# Side-chain edits at the interface of an antibody Fv and a Bifidobacterium ATPase-like protein

The target is an ATPase (AAA superfamily)-like protein from Bifidobacterium, possibly a single domain of it. Its site spans an acidic helix, neighbouring strands and their loops.

Target sequence: MESADQLFTSQYRGNLYENMVVVEIVKRYQALGREPKLFYWRDSNKKEIDLIIEKGGRPLYAVEVKSSSSFNPKSFEILEDLAPDFGLPVDNRFVVYGGDESFATSHGQVIGITDLGRLVG

Starting Fv: VH: EVQLQQSGAELVKPGASVKLSCTSSGFTFTDYAMQWVKQRPEEGLEWIGRIVPRTGRTKYDPKFQGKATITVDTSSNTAYLQLNSLTSEDTALYYCTRPPVGGISPYSYWGQGTLVTVSA VL: DIQMTQSPASLSASVGETVTITCRASGNAGIFLSWFQQKQGKSPQLLVYSASYLLDGVPSRFSGSGSGTQYSLKINSLQPEDFGTYYCQHLYYGLFTFGGGTKLEIK

In silico complex, binder last:
Amino acid sequence: MESADQLFTSQYRGNLYENMVVVEIVKRYQALGREPKLFYWRDSNKKEIDLIIEKGGRPLYAVEVKSSSSFNPKSFEILEDLAPDFGLPVDNRFVVYGGDESFATSHGQVIGITDLGRLVG
Amino acid sequence: EVQLQQSGAELVKPGASVKLSCTSSGFTFTDYAMQWVKQRPEEGLEWIGRIVPRTGRTKYDPKFQGKATITVDTSSNTAYLQLNSLTSEDTALYYCTRPPVGGISPYSYWGQGTLVTVSA
Amino acid sequence: DIQMTQSPASLSASVGETVTITCRASGNAGIFLSWFQQKQGKSPQLLVYSASYLLDGVPSRFSGSGSGTQYSLKINSLQPEDFGTYYCQHLYYGLFTFGGGTKLEIK
Repeated sequence: MESADQLFTSQYRGNLYENMVVVEIVKRYQALGREPKLFYWRDSNKKEIDLIIEKGGRPLYAVEVKSSSSFNPKSFEILEDLAPDFGLPVDNRFVVYGGDESFATSHGQVIGITDLGRLVG
Repeated sequence: EVQLQQSGAELVKPGASVKLSCTSSGFTFTDYAMQWVKQRPEEGLEWIGRIVPRTGRTKYDPKFQGKATITVDTSSNTAYLQLNSLTSEDTALYYCTRPPVGGISPYSYWGQGTLVTVSA
Repeated sequence: DIQMTQSPASLSASVGETVTITCRASGNAGIFLSWFQQKQGKSPQLLVYSASYLLDGVPSRFSGSGSGTQYSLKINSLQPEDFGTYYCQHLYYGLFTFGGGTKLEIK
């Protein structure tokens, strides 16, 4: 059913992509014999960080996941507002997107799907 | 070394306003939320609020809404706490702090405290 | 808003005793709960972060535990330098909240 698959909103596609990214991160940790600790965070204004990766009892990385193959600089807005409460410097803020180029910005690191190993801390 | 250096003690009259400062060094100021905490004599610690230096966005404990205003000057790595319409209930020691909750570094950093005395 | 209820408010104990201080949140506080010690005339100092992790340099006689709405700080074999006031603090939905404090005095 071609129409049924395309009737799912971009929100459903985003959620599916987010799950795929989470699974891939878990696999990379497990290949090193480690079990990652992963959380999401929501504040009182219903703003959310999609994924927080923990190490040693504390947040290590804050990650936003976008399904678009084009990077949008506004994707860091949530991280800029919320990551400082976790004491996460710019180098520990990540946007994972659907493209295949990875690069640093003044707001954090942009990670394509092939570079998820950079999220293993 | 990480340091939070606070401005000196204040003696002020009821109804006035005061603006306290907290200057940071030894860490990237814009990466961490800066918080203000009130401690009245023989009372516990009360969280006032925090600011995200890079965006200027704030959050406050509801009982300090309208009483406190937190701002920053990122060019001088300084956070400010302004207290308005002072009463005797505002007489307290005020700390700035970068607390550990949610931090990569688990260490908590506190300023030395600024005493504000509201005297009729 | 989450309220933190810390108990007891004060506690008298002798050197060598074991004491437990509790902090109860009105809602799920998660793991982002810290314990501070404040000695008279000094700024608060961190002991325990993320509910159960000891800050480097804190003696092993201190331990934190708990999750959800119930958290504890246990001090085994009290030493003279352990007397002071203890506070819990948590981060919940972008808000930080302190417990009311526990004054630990020598008996």

Numbering is sequential along each chain. Antibody residues carry the prefix VH or VL, and all others belong to the target. At the start, VH covers the helix around D81, P84 and D85 and the loop after it, while VL lies against W41–S44 and G56–R58. All structures and binding effects are model predictions, and experiments could show otherwise. Each mutant is built on and compared with the working design, the best found up to that point.

## The VL tyrosines and CDR-H2

The mutant with VL Y53F and VL Y92F scores about level with the starting design. VL F53 rests on G56 and G57 just as the tyrosine does, suggesting that the ring makes this contact without help from the hydroxyl. VL position 92 has no lasting contact in either form. Neither edit is kept.

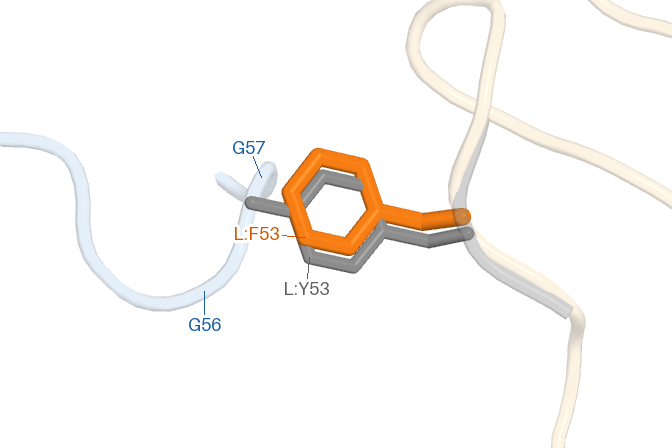
VL Y53F near G56 and G57, with the old binder overlaid on the new pose, the old side chain gray, the new one orange and target residues blue. Here and below, any dashes link polar atoms that lie close in one sampled model; the text goes by what most predictions agree on, which may be fewer bonds.

With VH R50H and VH T55D, predicted affinity decreases sharply. The mutant has no reliable docking position, and both edits are dropped. VH R50 forms a salt bridge with D85, which a shorter, mostly neutral histidine is unlikely to reproduce. VH T55 grazes E80 and D81, where an aspartate could be repelled. Either edit may be responsible.

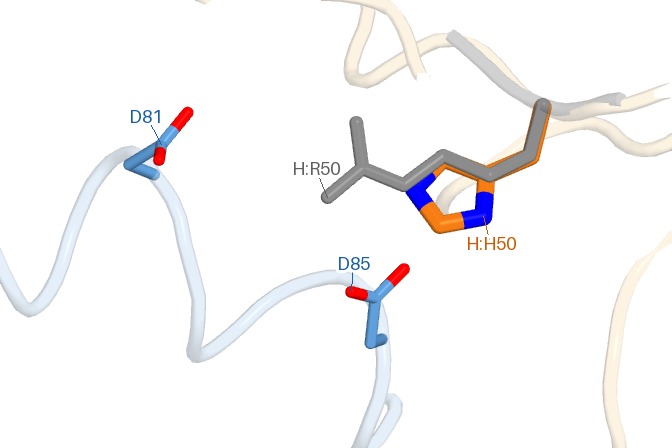
VH R50H near D81 and D85, overlaid on the earlier design's pose.

VL Y92F alone leaves predicted affinity essentially unchanged and is not adopted. This CDR-L3 position again stays clear of the target. Elsewhere, F86 gains packing from VL L91 and loses its backbone hydrogen bond with VH G103.

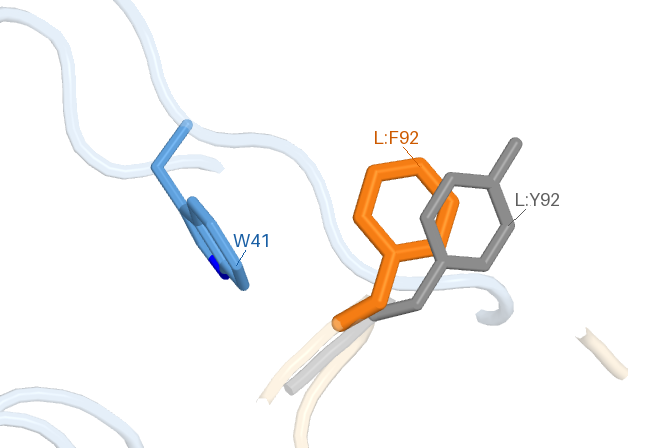
VL Y92F, shown with W41.

## The VH loops along P84–G87

VH G103N comes out far behind in the prediction and is discarded. The CDR-H3 glycine makes a backbone hydrogen bond with F86, whereas the asparagine mutant cannot be placed with confidence. Glycine probably allows a close approach, or a backbone turn, that a side chain obstructs.

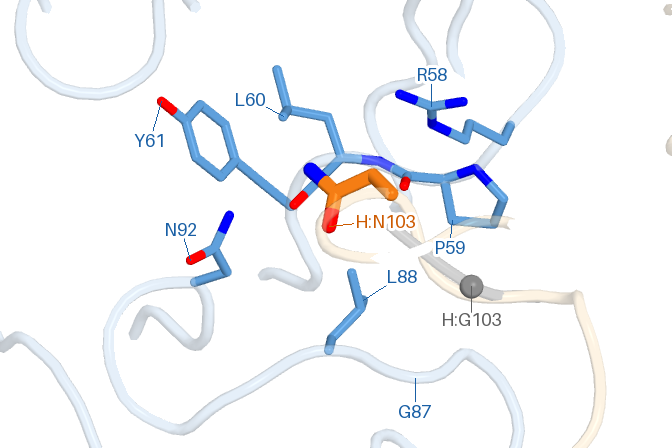
VH G103N near R58–Y61, G87, L88 and N92, overlaid on the earlier design's pose.

The pair VH D31M and VH A33H also scores far below the working design and is set aside. In CDR-H1, VH D31 lies against P89 and hydrogen-bonds through its backbone to R93. VH A33 sits on P84 and D85, with a backbone hydrogen bond to P84. No dependable complex emerges for the mutant. Crowding by histidine is plausible, but the two effects cannot be separated.

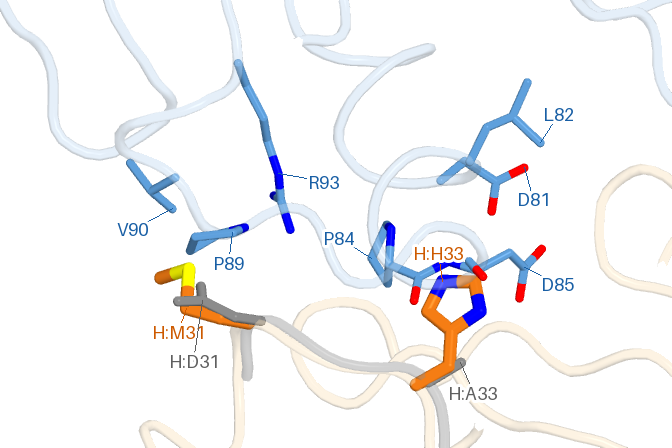
VH D31M and VH A33H near P84, D85, P89 and R93, overlaid on the earlier design's pose.

Combining VH R50K with VH G102Q brings a large decrease in predicted affinity. The binding mode becomes uncertain, and neither edit is retained. Lysine keeps the positive charge facing D85, with less reach. Glutamine adds bulk where VH G102 makes backbone hydrogen bonds with F86 and G87, so it may push the two chains apart.

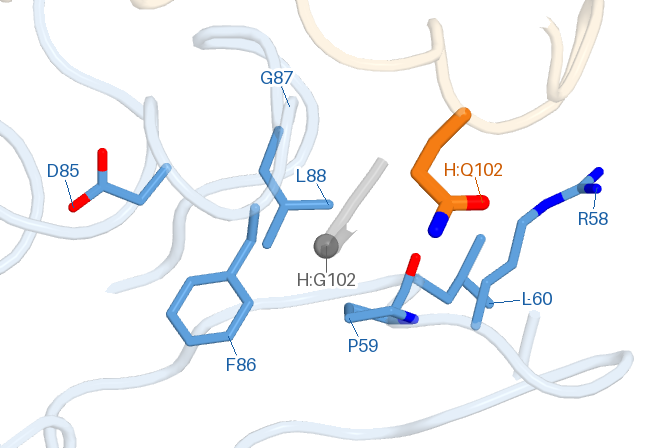
VH G102Q near R58–L60 and D85–L88, overlaid on the earlier design's pose.

VH A33Y on its own falls far behind in the prediction and is rejected. The alanine's close fit against P84 and D85 gives way to a complex with no trustworthy arrangement. As this is the only edit, it suggests that there is too little room here for a ring.

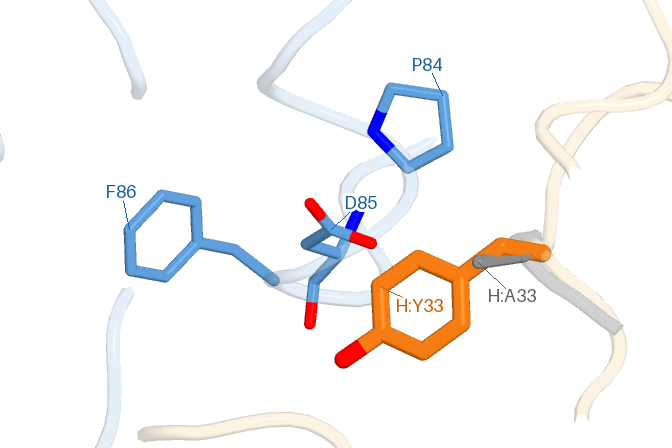
VH A33Y near P84, D85 and F86, overlaid on the earlier design's pose.

For VH A33M with VL Y53E, predicted affinity decreases steeply. Docking is again unresolved, and the starting design remains the working design. Even a flexible methionine may be too large beside P84, in line with the histidine and tyrosine mutants. The glutamate, however, also removes the ring covering G56 and G57 and could share the blame.

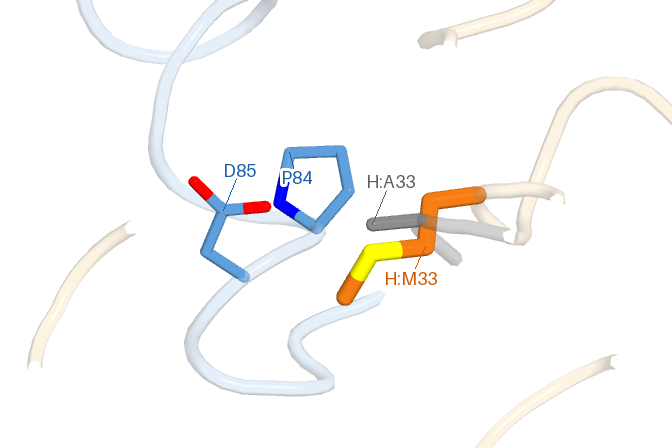
VH A33M near P84 and D85.

## The surface around W41, P59 and F86

With VH V101W and VL I31M, predicted affinity increases, and this mutant becomes the working design. VH V101 only brushes F86, whereas the tryptophan lies against both P59 and F86. Likewise, VL I31 hardly reaches E54, but the methionine extends across F39, E54, R58 and P59. VL L91 gains contact with F86, and VL F96 with D85.

Hydrogen bonds are lost between VH G102 and G87, VH G103 and F86, and VL Y49 and R58. Fuller coverage of a largely nonpolar patch appears to outweigh them, although neither edit can be credited alone.

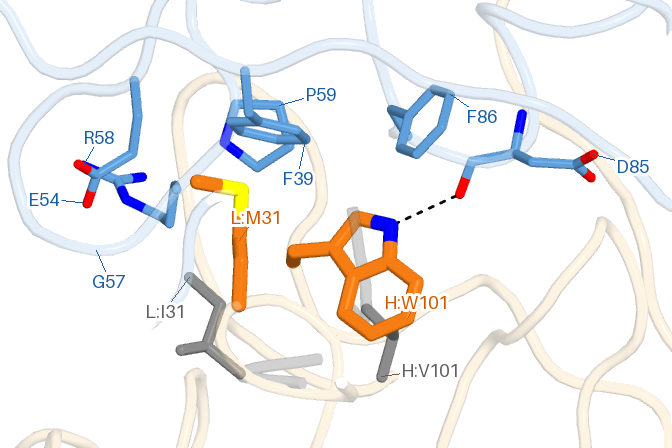
VL I31M and VH V101W near F39, E54, R58, P59 and F86.

VL L91F scores above the working design and is carried forward. The CDR-L3 leucine touches W41 and F86. Phenylalanine keeps both and adds D85, while VL F96 loses its packing there. A broad, flat ring probably fits these aromatic neighbours better than a branched side chain does.

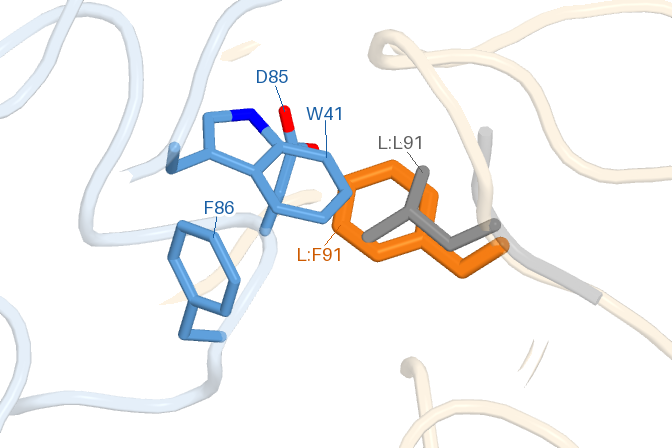
VL L91F near W41, D85 and F86.

The mutant carrying VH G102R and VL Y53W comes out far behind in the prediction and is not kept. VH G102 now only skims R58, P59 and F86. The arginine hydrogen-bonds to the backbones of K55, R58 and P59 and lies along R58–L60 and L88, but it brings positive charge close to R58. VH I104 and VH P106 lose their hold on R58, and VL W53 covers G57 but no longer G56. Repulsion and displaced neighbours may cost more than the added contacts return.

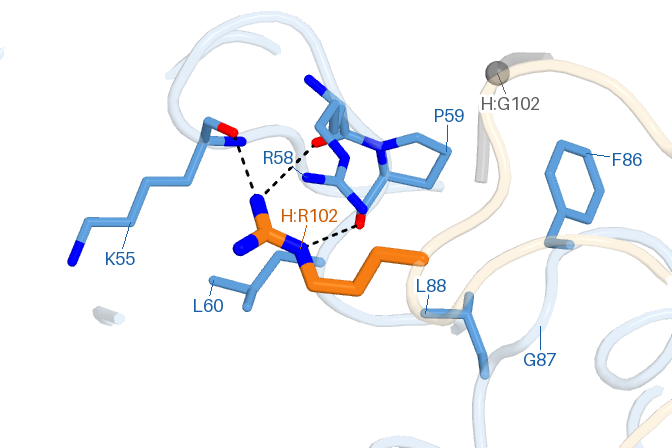
VH G102R near K55, R58–L60 and F86–L88, with the old binder overlaid on the new pose.

## The acidic helix and the rim

With VH R50K alone, predicted affinity decreases, so arginine stays. Lysine preserves the salt bridge with D85 but loses the hydrogen bond that arginine makes to the D81 backbone in this design. VH A33 slips off D85, while VH R54 and VH T55 gain contact with the helix around E80. Hydrogen-bond geometry may matter more here than charge alone. The loss is smaller than when VH G102Q accompanies this edit, which casts suspicion on the glutamine.

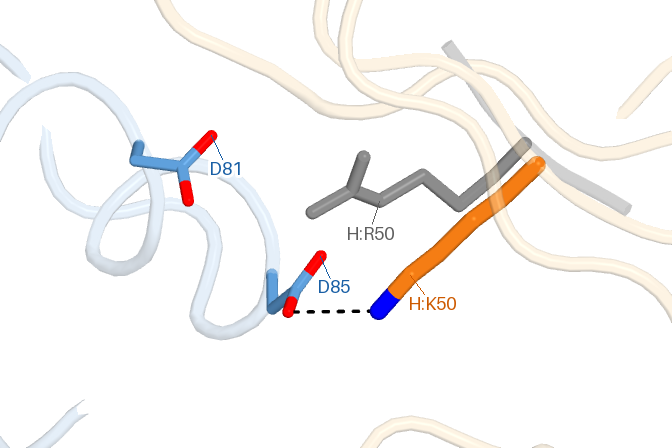
VH R50K near D81 and D85.

VH D31S together with VL G30Y scores far below the working design, and both are dropped. The serine retains the aspartate's contacts with P89 and R93, and VL position 30 has no persistent contact before or after. VL M31 loses P59, and VL Y93 loses a backbone hydrogen bond to S44. These modest shifts do not readily explain so large a loss.

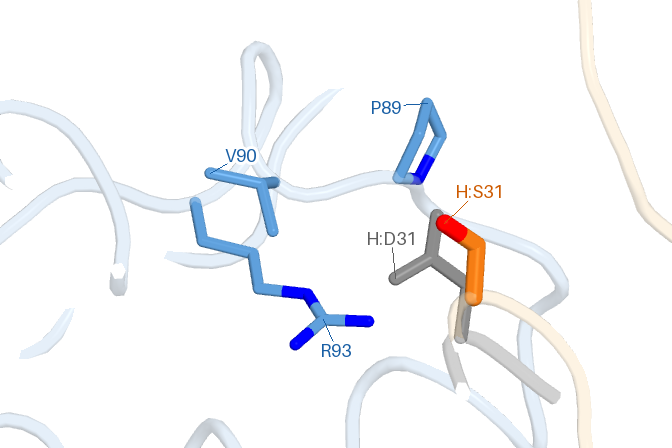
VH D31S near P89, V90 and R93.

The mutant with VH R50N and VH S105Y comes out ahead in the prediction and becomes the working design. Asparagine replaces the salt bridge to D85 with a hydrogen bond. VH R57 takes over the arginine's roles, pairing with D85 and bonding to the D81 backbone, and it no longer sits close to the like-charged K47. A short polar residue may give VH R57 room that lysine does not.

VH S105 grazes R58, while the tyrosine has no stable contact. The CDR-H2 rearrangement is therefore the likelier source of the gain, though it is not tested alone.

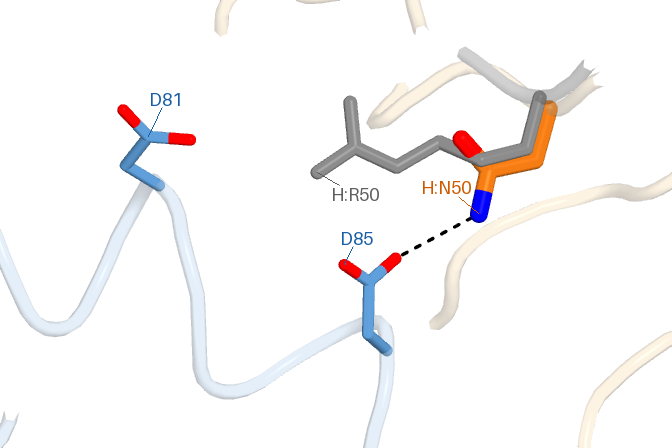
VH R50N near D81 and D85.

## CDR-H3 beside R58 and the VH contacts around R93

Predicted affinity increases with VH I104D and VH Y105S, and both are carried forward. The second edit restores the original serine, so the tyrosine is not needed in this design. VH I104 makes a backbone hydrogen bond to R58, whereas the aspartate and serine only brush that residue. VL M31 gains packing on R58 and P59, while VL Y49 loses contact with G56 and G57. An acid near R58 may be electrostatically favorable, but no salt bridge appears and the cause remains uncertain.

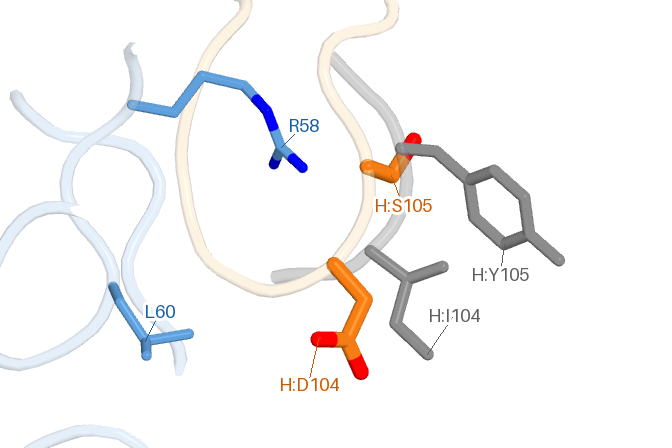
VH I104D and VH Y105S near R58 and L60.

VH D31P with VL F96Y produces a large decrease in predicted affinity, and neither is adopted. VH D31 here touches P89 and V90 and hydrogen-bonds to the V90 backbone and, through its own backbone, to R93. Proline, which has no amide hydrogen and restricts the loop's shape, keeps only P89. VL Y96 gains a hydrogen bond to the D85 backbone, which the phenylalanine merely grazes. The lost CDR-H1 bonds are a plausible cause, though not an isolated one.

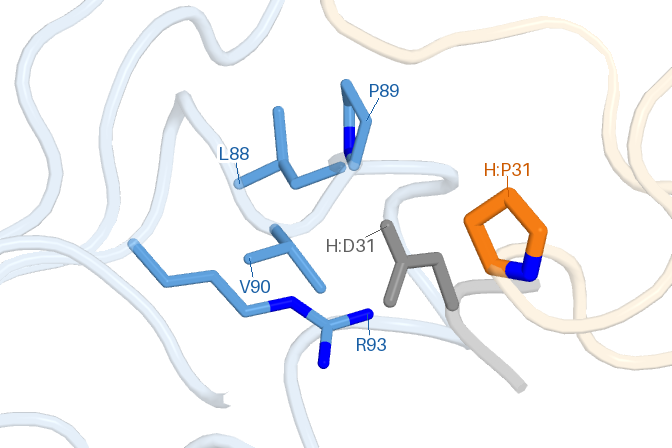
VH D31P near L88, P89, V90 and R93.

VH V52Y scores far below the working design and is discarded. The CDR-H2 valine rests on P84. Tyrosine keeps that contact, reaches E80 and hydrogen-bonds to R93, but VH A33 loses its backbone bond with P84 and VH D31 loses V90. The larger ring seems to pry CDR-H1 away from the target.

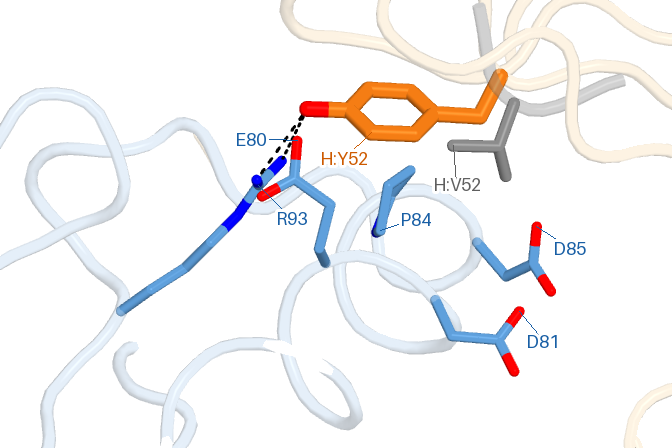
VH V52Y near E80, D81, P84, D85 and R93.

## The interface as a whole

The best design carries VH R50N, VH V101W, VH I104D, VL I31M and VL L91F. It scores far above the starting design in the prediction, and its interface is modelled with confidence.

Final Fv: VH: EVQLQQSGAELVKPGASVKLSCTSSGFTFTDYAMQWVKQRPEEGLEWIGNIVPRTGRTKYDPKFQGKATITVDTSSNTAYLQLNSLTSEDTALYYCTRPPWGGDSPYSYWGQGTLVTVSA VL: DIQMTQSPASLSASVGETVTITCRASGNAGMFLSWFQQKQGKSPQLLVYSASYLLDGVPSRFSGSGSGTQYSLKINSLQPEDFGTYYCQHFYYGLFTFGGGTKLEIK

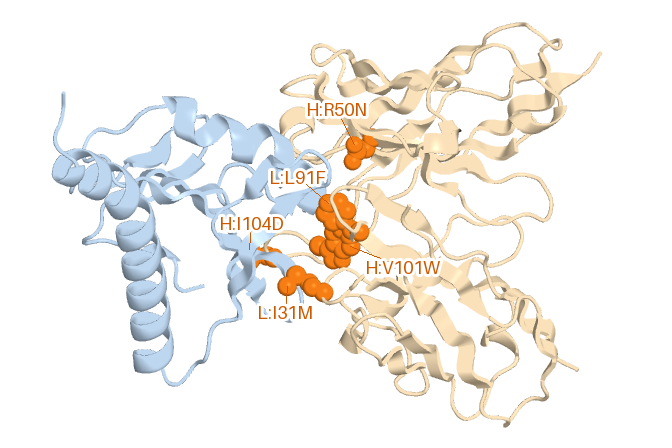
The whole final complex, with the target pale blue, the binder pale orange and side chains that differ from the start as orange spheres.

The predictions favor large nonpolar side chains over F39, W41, P59 and F86: tryptophan at VH 101, methionine at VL 31 and phenylalanine at VL 91, alongside VL F32. At G56 and G57, either tyrosine or phenylalanine serves at VL 53, and VL Y93 holds the D43–S44 edge.

On the acidic face, they favor VH R57 against D81 and D85 and VH K59 against D43 and D85, with a short hydrogen-bonding asparagine at VH 50. Aspartate suits VH 31 beside V90 and R93, and VH 104 near R58, although the evidence for both comes from paired edits.

Where the backbones meet, the predictions favor small residues: alanine at VH 33 and valine at VH 52 against P84, and glycines at VH 102 and VH 103 against F86, R58 and P59. They disfavor bulk at these positions, even when it adds contacts, and they caution against extra positive charge beside R58 or an acid facing E80 and D81.